The target was a tail assembly chaperone from an unclassified member of the Caudoviricetes.

Target sequence, possibly a single domain of the protein: MRKIVLGKTPKNFKRQVEVTLPDGEKTKIEISFIYRTRTELAKFFSDINAEIEDSVTGKQIESMADLTSVELDADVETLMQIMDGWNLSVDFNEANVRQFCDELPEASLDIVNNYFLGSRVLRTGN

Starting nanobody (VHH), numbered sequentially along the chain like the target: DVQLVESGGGLVQPGGSLRLSCAASGRTSSTYVTGWFRQAPGKAREFVVAIDWRGRILDAVSLEGRFTISRDNAKNTVYLQINSLRPEDTAVYYCASNDKSVRYLWFLEELYNYWGQGTLVTVSS

Predicted complex (target, then binder):
Amino acid sequence: MRKIVLGKTPKNFKRQVEVTLPDGEKTKIEISFIYRTRTELAKFFSDINAEIEDSVTGKQIESMADLTSVELDADVETLMQIMDGWNLSVDFNEANVRQFCDELPEASLDIVNNYFLGSRVLRTGN
Amino acid sequence: DVQLVESGGGLVQPGGSLRLSCAASGRTSSTYVTGWFRQAPGKAREFVVAIDWRGRILDAVSLEGRFTISRDNAKNTVYLQINSLRPEDTAVYYCASNDKSVRYLWFLEELYNYWGQGTLVTVSS
Repeated sequence: MRKIVLGKTPKNFKRQVEVTLPDGEKTKIEISFIYRTRTELAKFFSDINAEIEDSVTGKQIESMADLTSVELDADVETLMQIMDGWNLSVDFNEANVRQFCDELPEASLDIVNNYFLGSRVLRTGN
Repeated sequence: DVQLVESGGGLVQPGGSLRLSCAASGRTSSTYVTGWFRQAPGKAREFVVAIDWRGRILDAVSLEGRFTISRDNAKNTVYLQINSLRPEDTAVYYCASNDKSVRYLWFLEELYNYWGQGTLVTVSS
């Protein structure tokens, strides 16, 4: 019988995440996510939404290129805070995460939503 | 203020298709995300699919790609194409939108501040 020991939460956990390729086809990658408790997740979500809103509000957004740069920066920052590894053939680091987000514009959306959905009571189809 | 009006619901046989429309009026230039939700009789309302101003799409994985969202900016209208309809797809379908930067977690109803009145889809068994 496995015993529950409070205060011994895992550091990370692995999950298969379906991401959307540039042509709209979907594929799965394995991501190592940083574990957060229910209350830590709630605080993290509130913090990242506030940070993104502040970035846009405080910046002079004059073009699609400016808006894209702000969104890319926010995506990279978010992913570096929720992931600590992946099964891609390139190393997991900020530079490669930035290239990943830039080349796959829906990937951060897919990953962040999997992180929260997979950590909640909500069912996913994966 | 934004007003949303759904249309296109109706009675359909299993295996059939429907296209729902969500026509937006008012301050539509500030819309960030538009989403579709549905509520089956006796159940909680659930997320179906959403699209943002850039055309990024988040769909509920459990729906197996049968639900396709698209947008016509000239008409300020978002569409939901429902294919291979099943009896369990019977529900009132709601369109919702948000005018704040909502970057993630578009499945959360509390992030949407404008809602339509819904359109009924019935799939006969």

All structures and binding outcomes described here were predicted by computer, and none was measured.

The first design introduced L111→F into CDR3 of the starting nanobody, which served as the initial reference. In the prediction, the mutation appeared to impair binding. L111 had made no persistent contact with the target, and the phenylalanine variant could not be placed reliably. The larger ring may have disturbed the loop, but the contacts offered no explanation, and the leucine was kept.

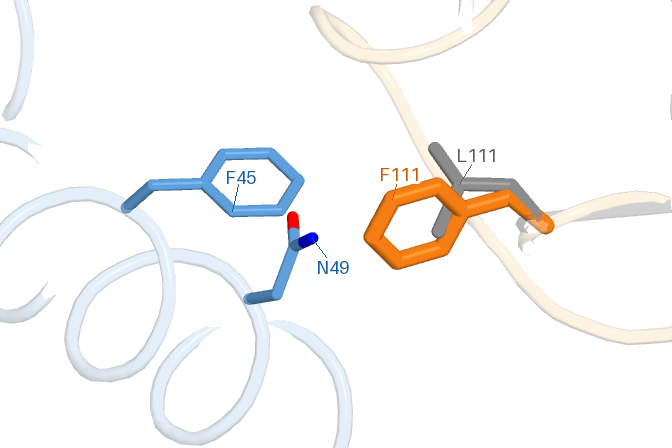
L111→F near target F45 and N49, with the variant overlaid on the earlier pose, the old side chain in gray, the new one in orange and target residues in blue. Each close-up shows one of several predicted models, with close polar atoms joined by dashes; some don't hold up in repeat predictions, and the text doesn't count them.

The R56→N/R103→Y variant was predicted to bind less avidly than the reference. R56, in CDR2, had rested against target L109, while R103, in CDR3, had lain along target I52, E71 and A74 and formed a salt bridge with D75. Both replacements were neutral, so the bridge to this acidic patch could not have survived. With no dependable model of the complex, however, the decline could not be assigned to either mutation, and both were discarded.

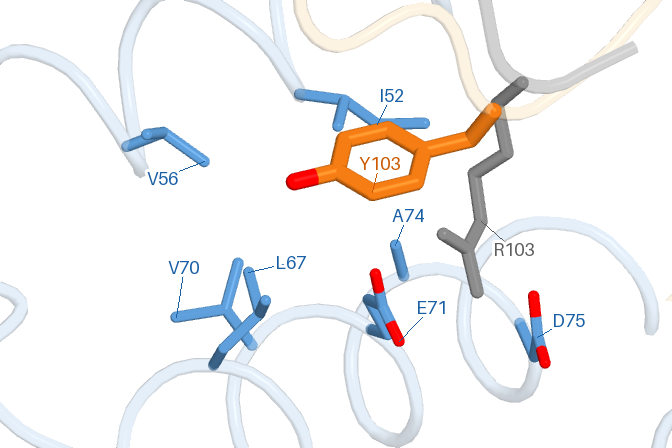
R103→Y among target I52, E71, A74 and D75.

For R54→V/D99→S, the computed affinity improved over the reference. In CDR2, R54 had formed a salt bridge with target E71, whereas the valine made a nonpolar contact with target M64. CDR3 position 99 had no lasting contact as either aspartate or serine.

The nanobody also shifted on the target. Its R56 took up a salt bridge with E71, K100 met target E53, and R103 reached target L109, while the backbone hydrogen bond from I57 to target E106 and the salt bridge from D59 to target K26 were lost. The new arrangement plausibly helped by adding a hydrophobic contact while leaving E71 paired, although the two mutations were not tested separately. This design became the reference.

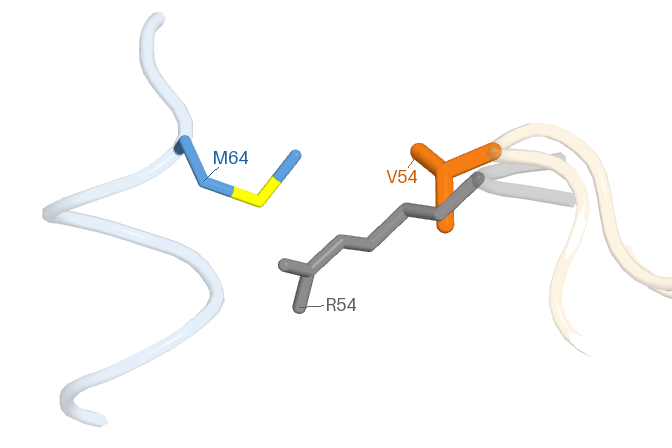
R54→V beside target M64, with the old binder overlaid on the new pose.

With Y104→R swapped in, the nanobody was modelled as a much weaker binder. This CDR3 tyrosine had sat among target I48, I52, T78, L109 and V112, hydrogen bonding to the side chain of D75 and the backbone of A74 and D75. Such a site suits a nonpolar ring with a polar tip. The arginine variant had no reliable placement, which suggested that a flexible, charged side chain was a poor substitute despite the nearby aspartate. The tyrosine was retained.

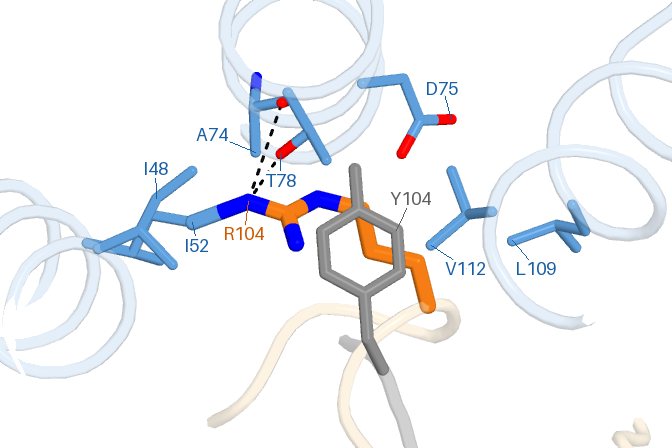
Y104→R surrounded by target I48, I52, D75, T78, L109 and V112.

Against the target, V54→I made for an essentially unchanged binder in the prediction. The isoleucine kept the valine's contact with target M64 and extended to L67, and the neighbouring binder residue W53 gained a contact with target I61. This hydrophobic patch seemed to accept either branched side chain, with no clear benefit from the extra carbon. The reference kept its valine.

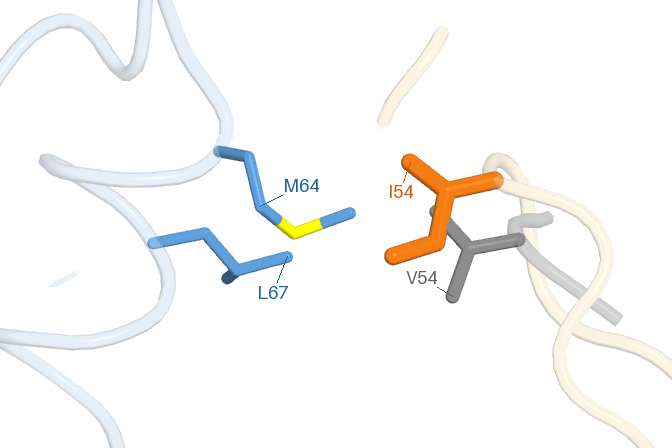
V54→I against target M64 and L67.

Under N98→T, predicted binding was better. Neither the asparagine nor the threonine, near the start of CDR3, made steady contact with the target, and the only contact gained was between binder W53 and target I61. That contact had also appeared with V54→I without a clear benefit, so it was an unconvincing explanation. An indirect effect on the shape of the loop was possible. The mutation was carried forward into the new reference.

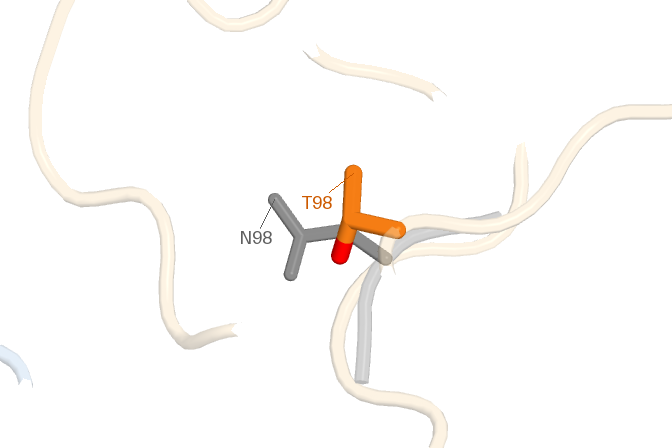
N98→T, with no target residue close enough to be drawn.

S101→Y appeared to improve binding in the model. The serine, in CDR3, had touched only target V56. The tyrosine kept that contact, spread onto target I52 and E71, and formed a hydrogen bond with E71. Its ring could cover nonpolar helical surface beyond the reach of serine while its hydroxyl engaged the carboxylate, which probably accounted for the gain. Although binder W53 lost its contact with target I61, this design became the reference.

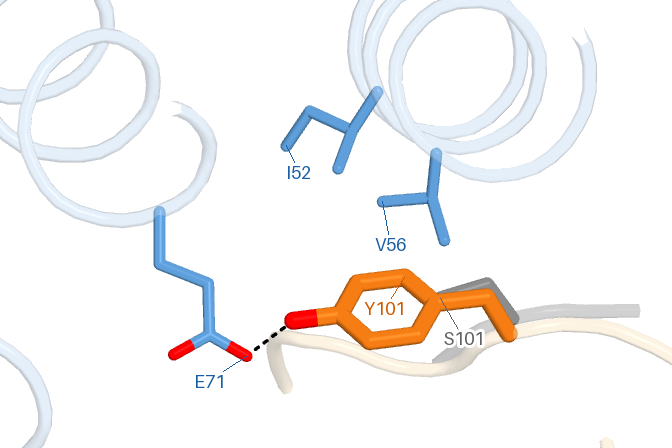
S101→Y alongside target I52, V56 and E71.

The R103→Q/Y104→L variant was expected to bind far less avidly than the reference. There, R103 lay against target I52, E71 and L109 and formed salt bridges with both E71 and D75. Y104 contacted target I52, T78, L109 and V112 and hydrogen bonded to D75 and T78. Glutamine lacks the charge for those bridges, and leucine has neither ring nor hydroxyl. The complex could not be modelled with confidence, so the share of each mutation remained unknown, and neither was kept.

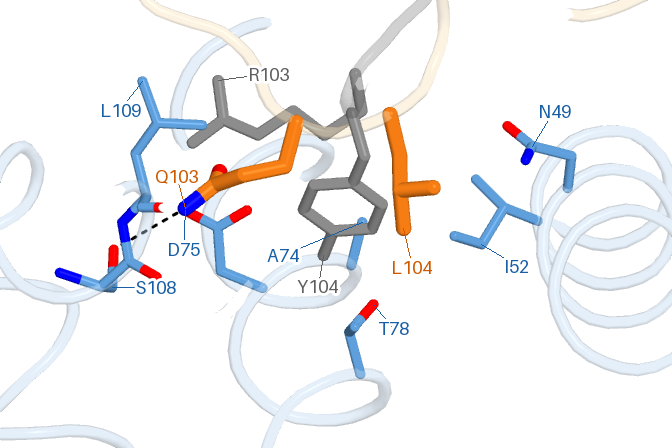
R103→Q/Y104→L near target I52, D75, T78 and L109.

For R103→G, the predicted affinity was greatly diminished relative to the reference, and no trustworthy arrangement of the complex emerged. Glycine removed both the aliphatic stem that had touched target I52 and L109 and the charged group that had paired with E71 and D75. It may also have loosened the loop. This single mutation, which was rejected, indicated that the arginine mattered without showing which of its properties was responsible.

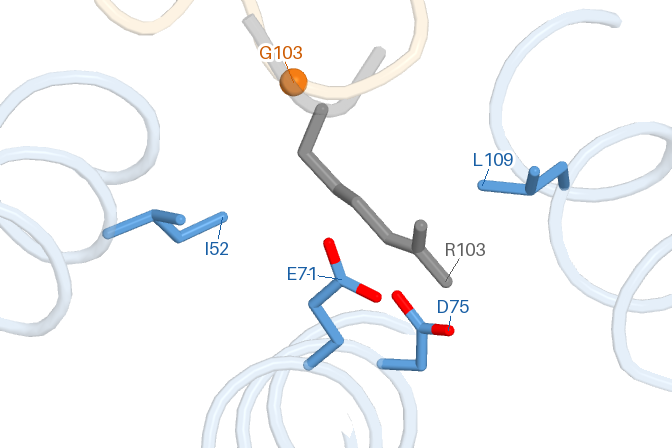
R103→G near target I52, E71, D75 and L109, with the variant overlaid on the earlier pose.

Substituting R103→L left the nanobody a much weaker predicted binder. The leucine still lay against target I52 and E71, but the salt bridges to E71 and D75 were gone, as was the contact with L109. Nonpolar bulk alone was therefore apparently insufficient. Consistent with the other replacements at this position, the site seemed to need a long side chain carrying a positive charge to the acidic residues, and the arginine stayed.

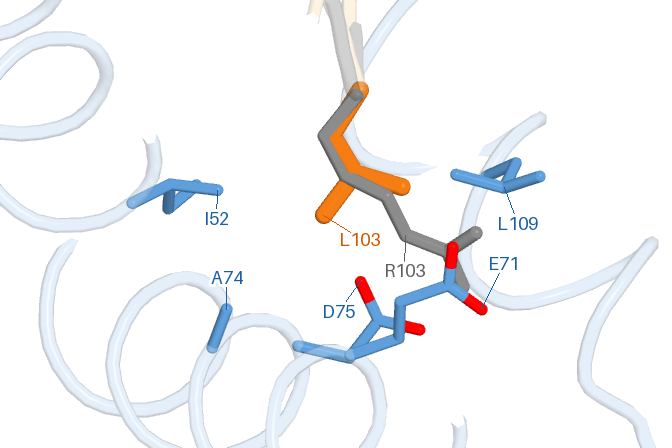
R103→L among target I52, E71, D75 and L109.

Y101→W/Y104→W made for a far worse binder by computation. In the reference, both tyrosines leaned on target I52, with Y101 hydrogen bonding to target E71 and Y104 to D75 and T78. Tryptophan is also aromatic, but it is larger and presents its hydrogen bond donor in a different place. Crowding or lost hydrogen bonds could explain why the variant had no reliable placement, although neither position could be singled out. Both tyrosines were kept.

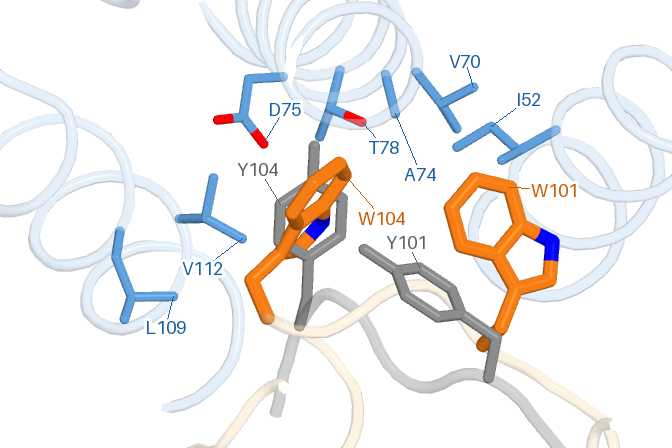
Y101→W/Y104→W near target I52, D75, T78, L109 and V112.

Under W53→V, modelled binding was worse. The CDR2 tryptophan had rested on target L67, which the much shorter valine only grazed. Binder Y101 gained a contact with L67, but this evidently did not compensate. Position 53 seemed to need a side chain large enough to reach the hydrophobic patch, and the reference was unchanged.

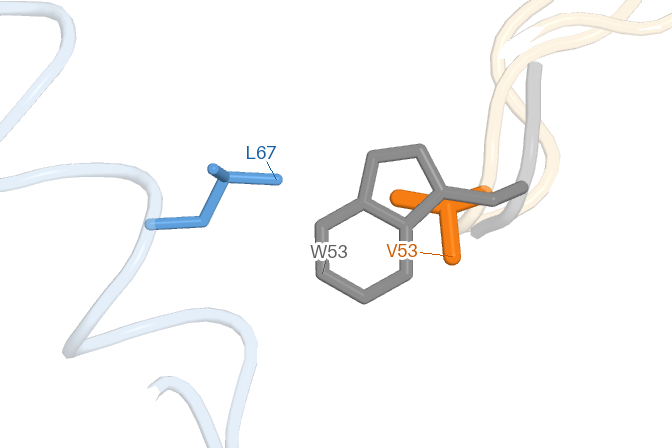
W53→V facing target L67.

Y101→F/W106→P appeared to impair binding severely in the prediction. The phenylalanine still touched target I52 and E71, but lost the contact with V56 and, lacking a hydroxyl, the hydrogen bond to E71. W106, in CDR3, had covered target L109 and N113, whereas the proline made no sustained contact.

The pose also moved. Binder R103 and Y104 both left target I52, and the backbone hydrogen bond from L105 to target N113 was lost. In exchange, binder W53 met target I61, L111 met target F45, and Y104 hydrogen bonded to the backbone of target A74. Proline restricts the backbone and may have distorted the loop, but its effect could not be separated from that of the phenylalanine. Neither mutation was adopted.

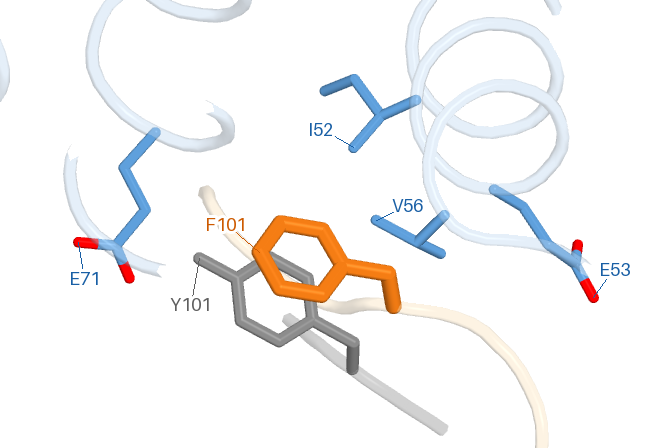
Y101→F beside target I52, E53, V56 and E71.

The K100→N/R103→A variant was predicted to bind far less avidly than the reference. K100, in CDR3, had lain against target E53, and R103 had bridged target E71 and D75. The mutations removed positive charge facing these acidic residues, and the complex could no longer be placed with confidence. Given the single replacements of R103, its loss was probably enough to explain the result, leaving the importance of K100 unresolved. The design was set aside.

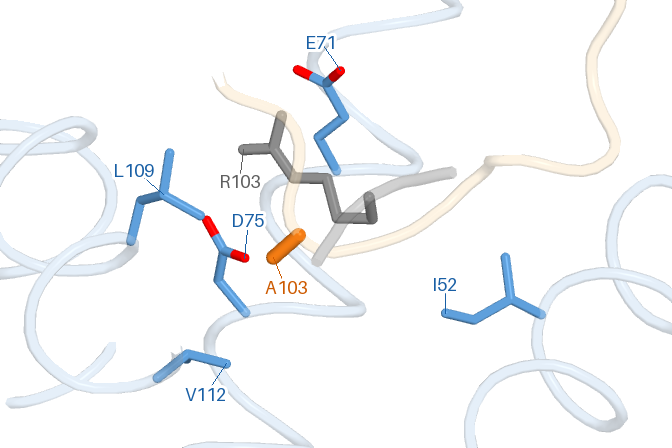
R103→A near target I52, E71, D75, L109 and V112.

For Y101→E, the computed affinity was diminished relative to the reference. The glutamate still touched target V56, but gave up the contact with I52 and put a negative charge close to E71, where the tyrosine had made a hydrogen bond. Charge repulsion and the loss of the ring probably both contributed, and a new contact between binder L111 and target F45 did not offset them. The tyrosine was retained.

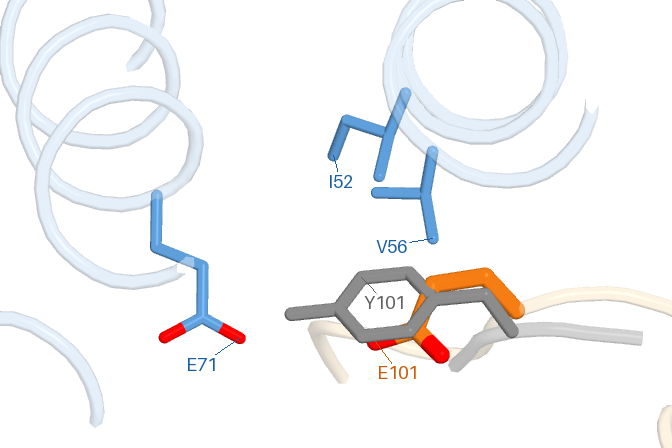
Y101→E next to target I52, V56 and E71.

The best design overall carried R54→V/N98→T/D99→S/S101→Y. It was predicted to bind far better than the starting nanobody, although its modelled interface was only moderately confident.

Final sequence: DVQLVESGGGLVQPGGSLRLSCAASGRTSSTYVTGWFRQAPGKAREFVVAIDWVGRILDAVSLEGRFTISRDNAKNTVYLQINSLRPEDTAVYYCASTSKYVRYLWFLEELYNYWGQGTLVTVSS

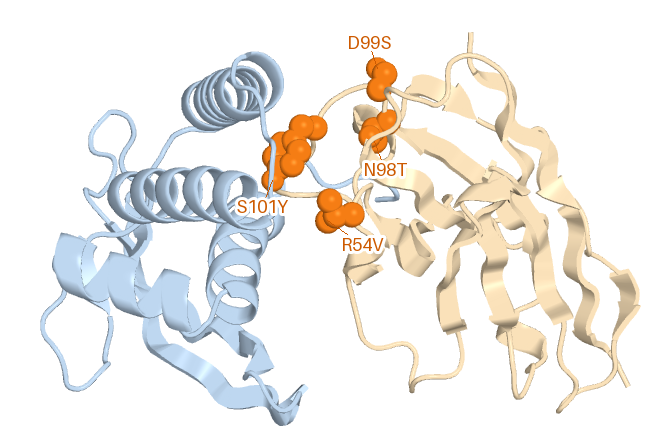
The final complex, with the target in pale blue, the binder in pale orange and the side chains that differ from the start as orange spheres.

Taken together, the predictions favored a binder that covered the nonpolar faces of the target's helices while supplying partners for its acidic E71 and D75. CDR3 carried most of this interface. Position 103 called for arginine, pairing with both carboxylates, and positions 101 and 104 for tyrosines, with their rings against target I52 and its neighbours and hydrogen bonds to E71 and to D75 and T78, respectively. Binder L105, W106 and F107 extended the contact over target F45, L109, N113, F116 and L117, although none was tested alone.

In CDR2, the predictions favored a large side chain such as tryptophan at 53 and accepted valine or isoleucine at 54, facing target M64 and L67, with R56 supplying another salt bridge to E71. Away from the direct contacts, they preferred threonine at 98 and leucine over phenylalanine at 111, for reasons that remained unclear. They disfavored a neutral residue at 103, a negative charge at 101, arginine at 104 and a small side chain at 53. Enlarging both tyrosines to tryptophan, or combining phenylalanine at 101 with proline at 106, was also predicted to weaken binding greatly.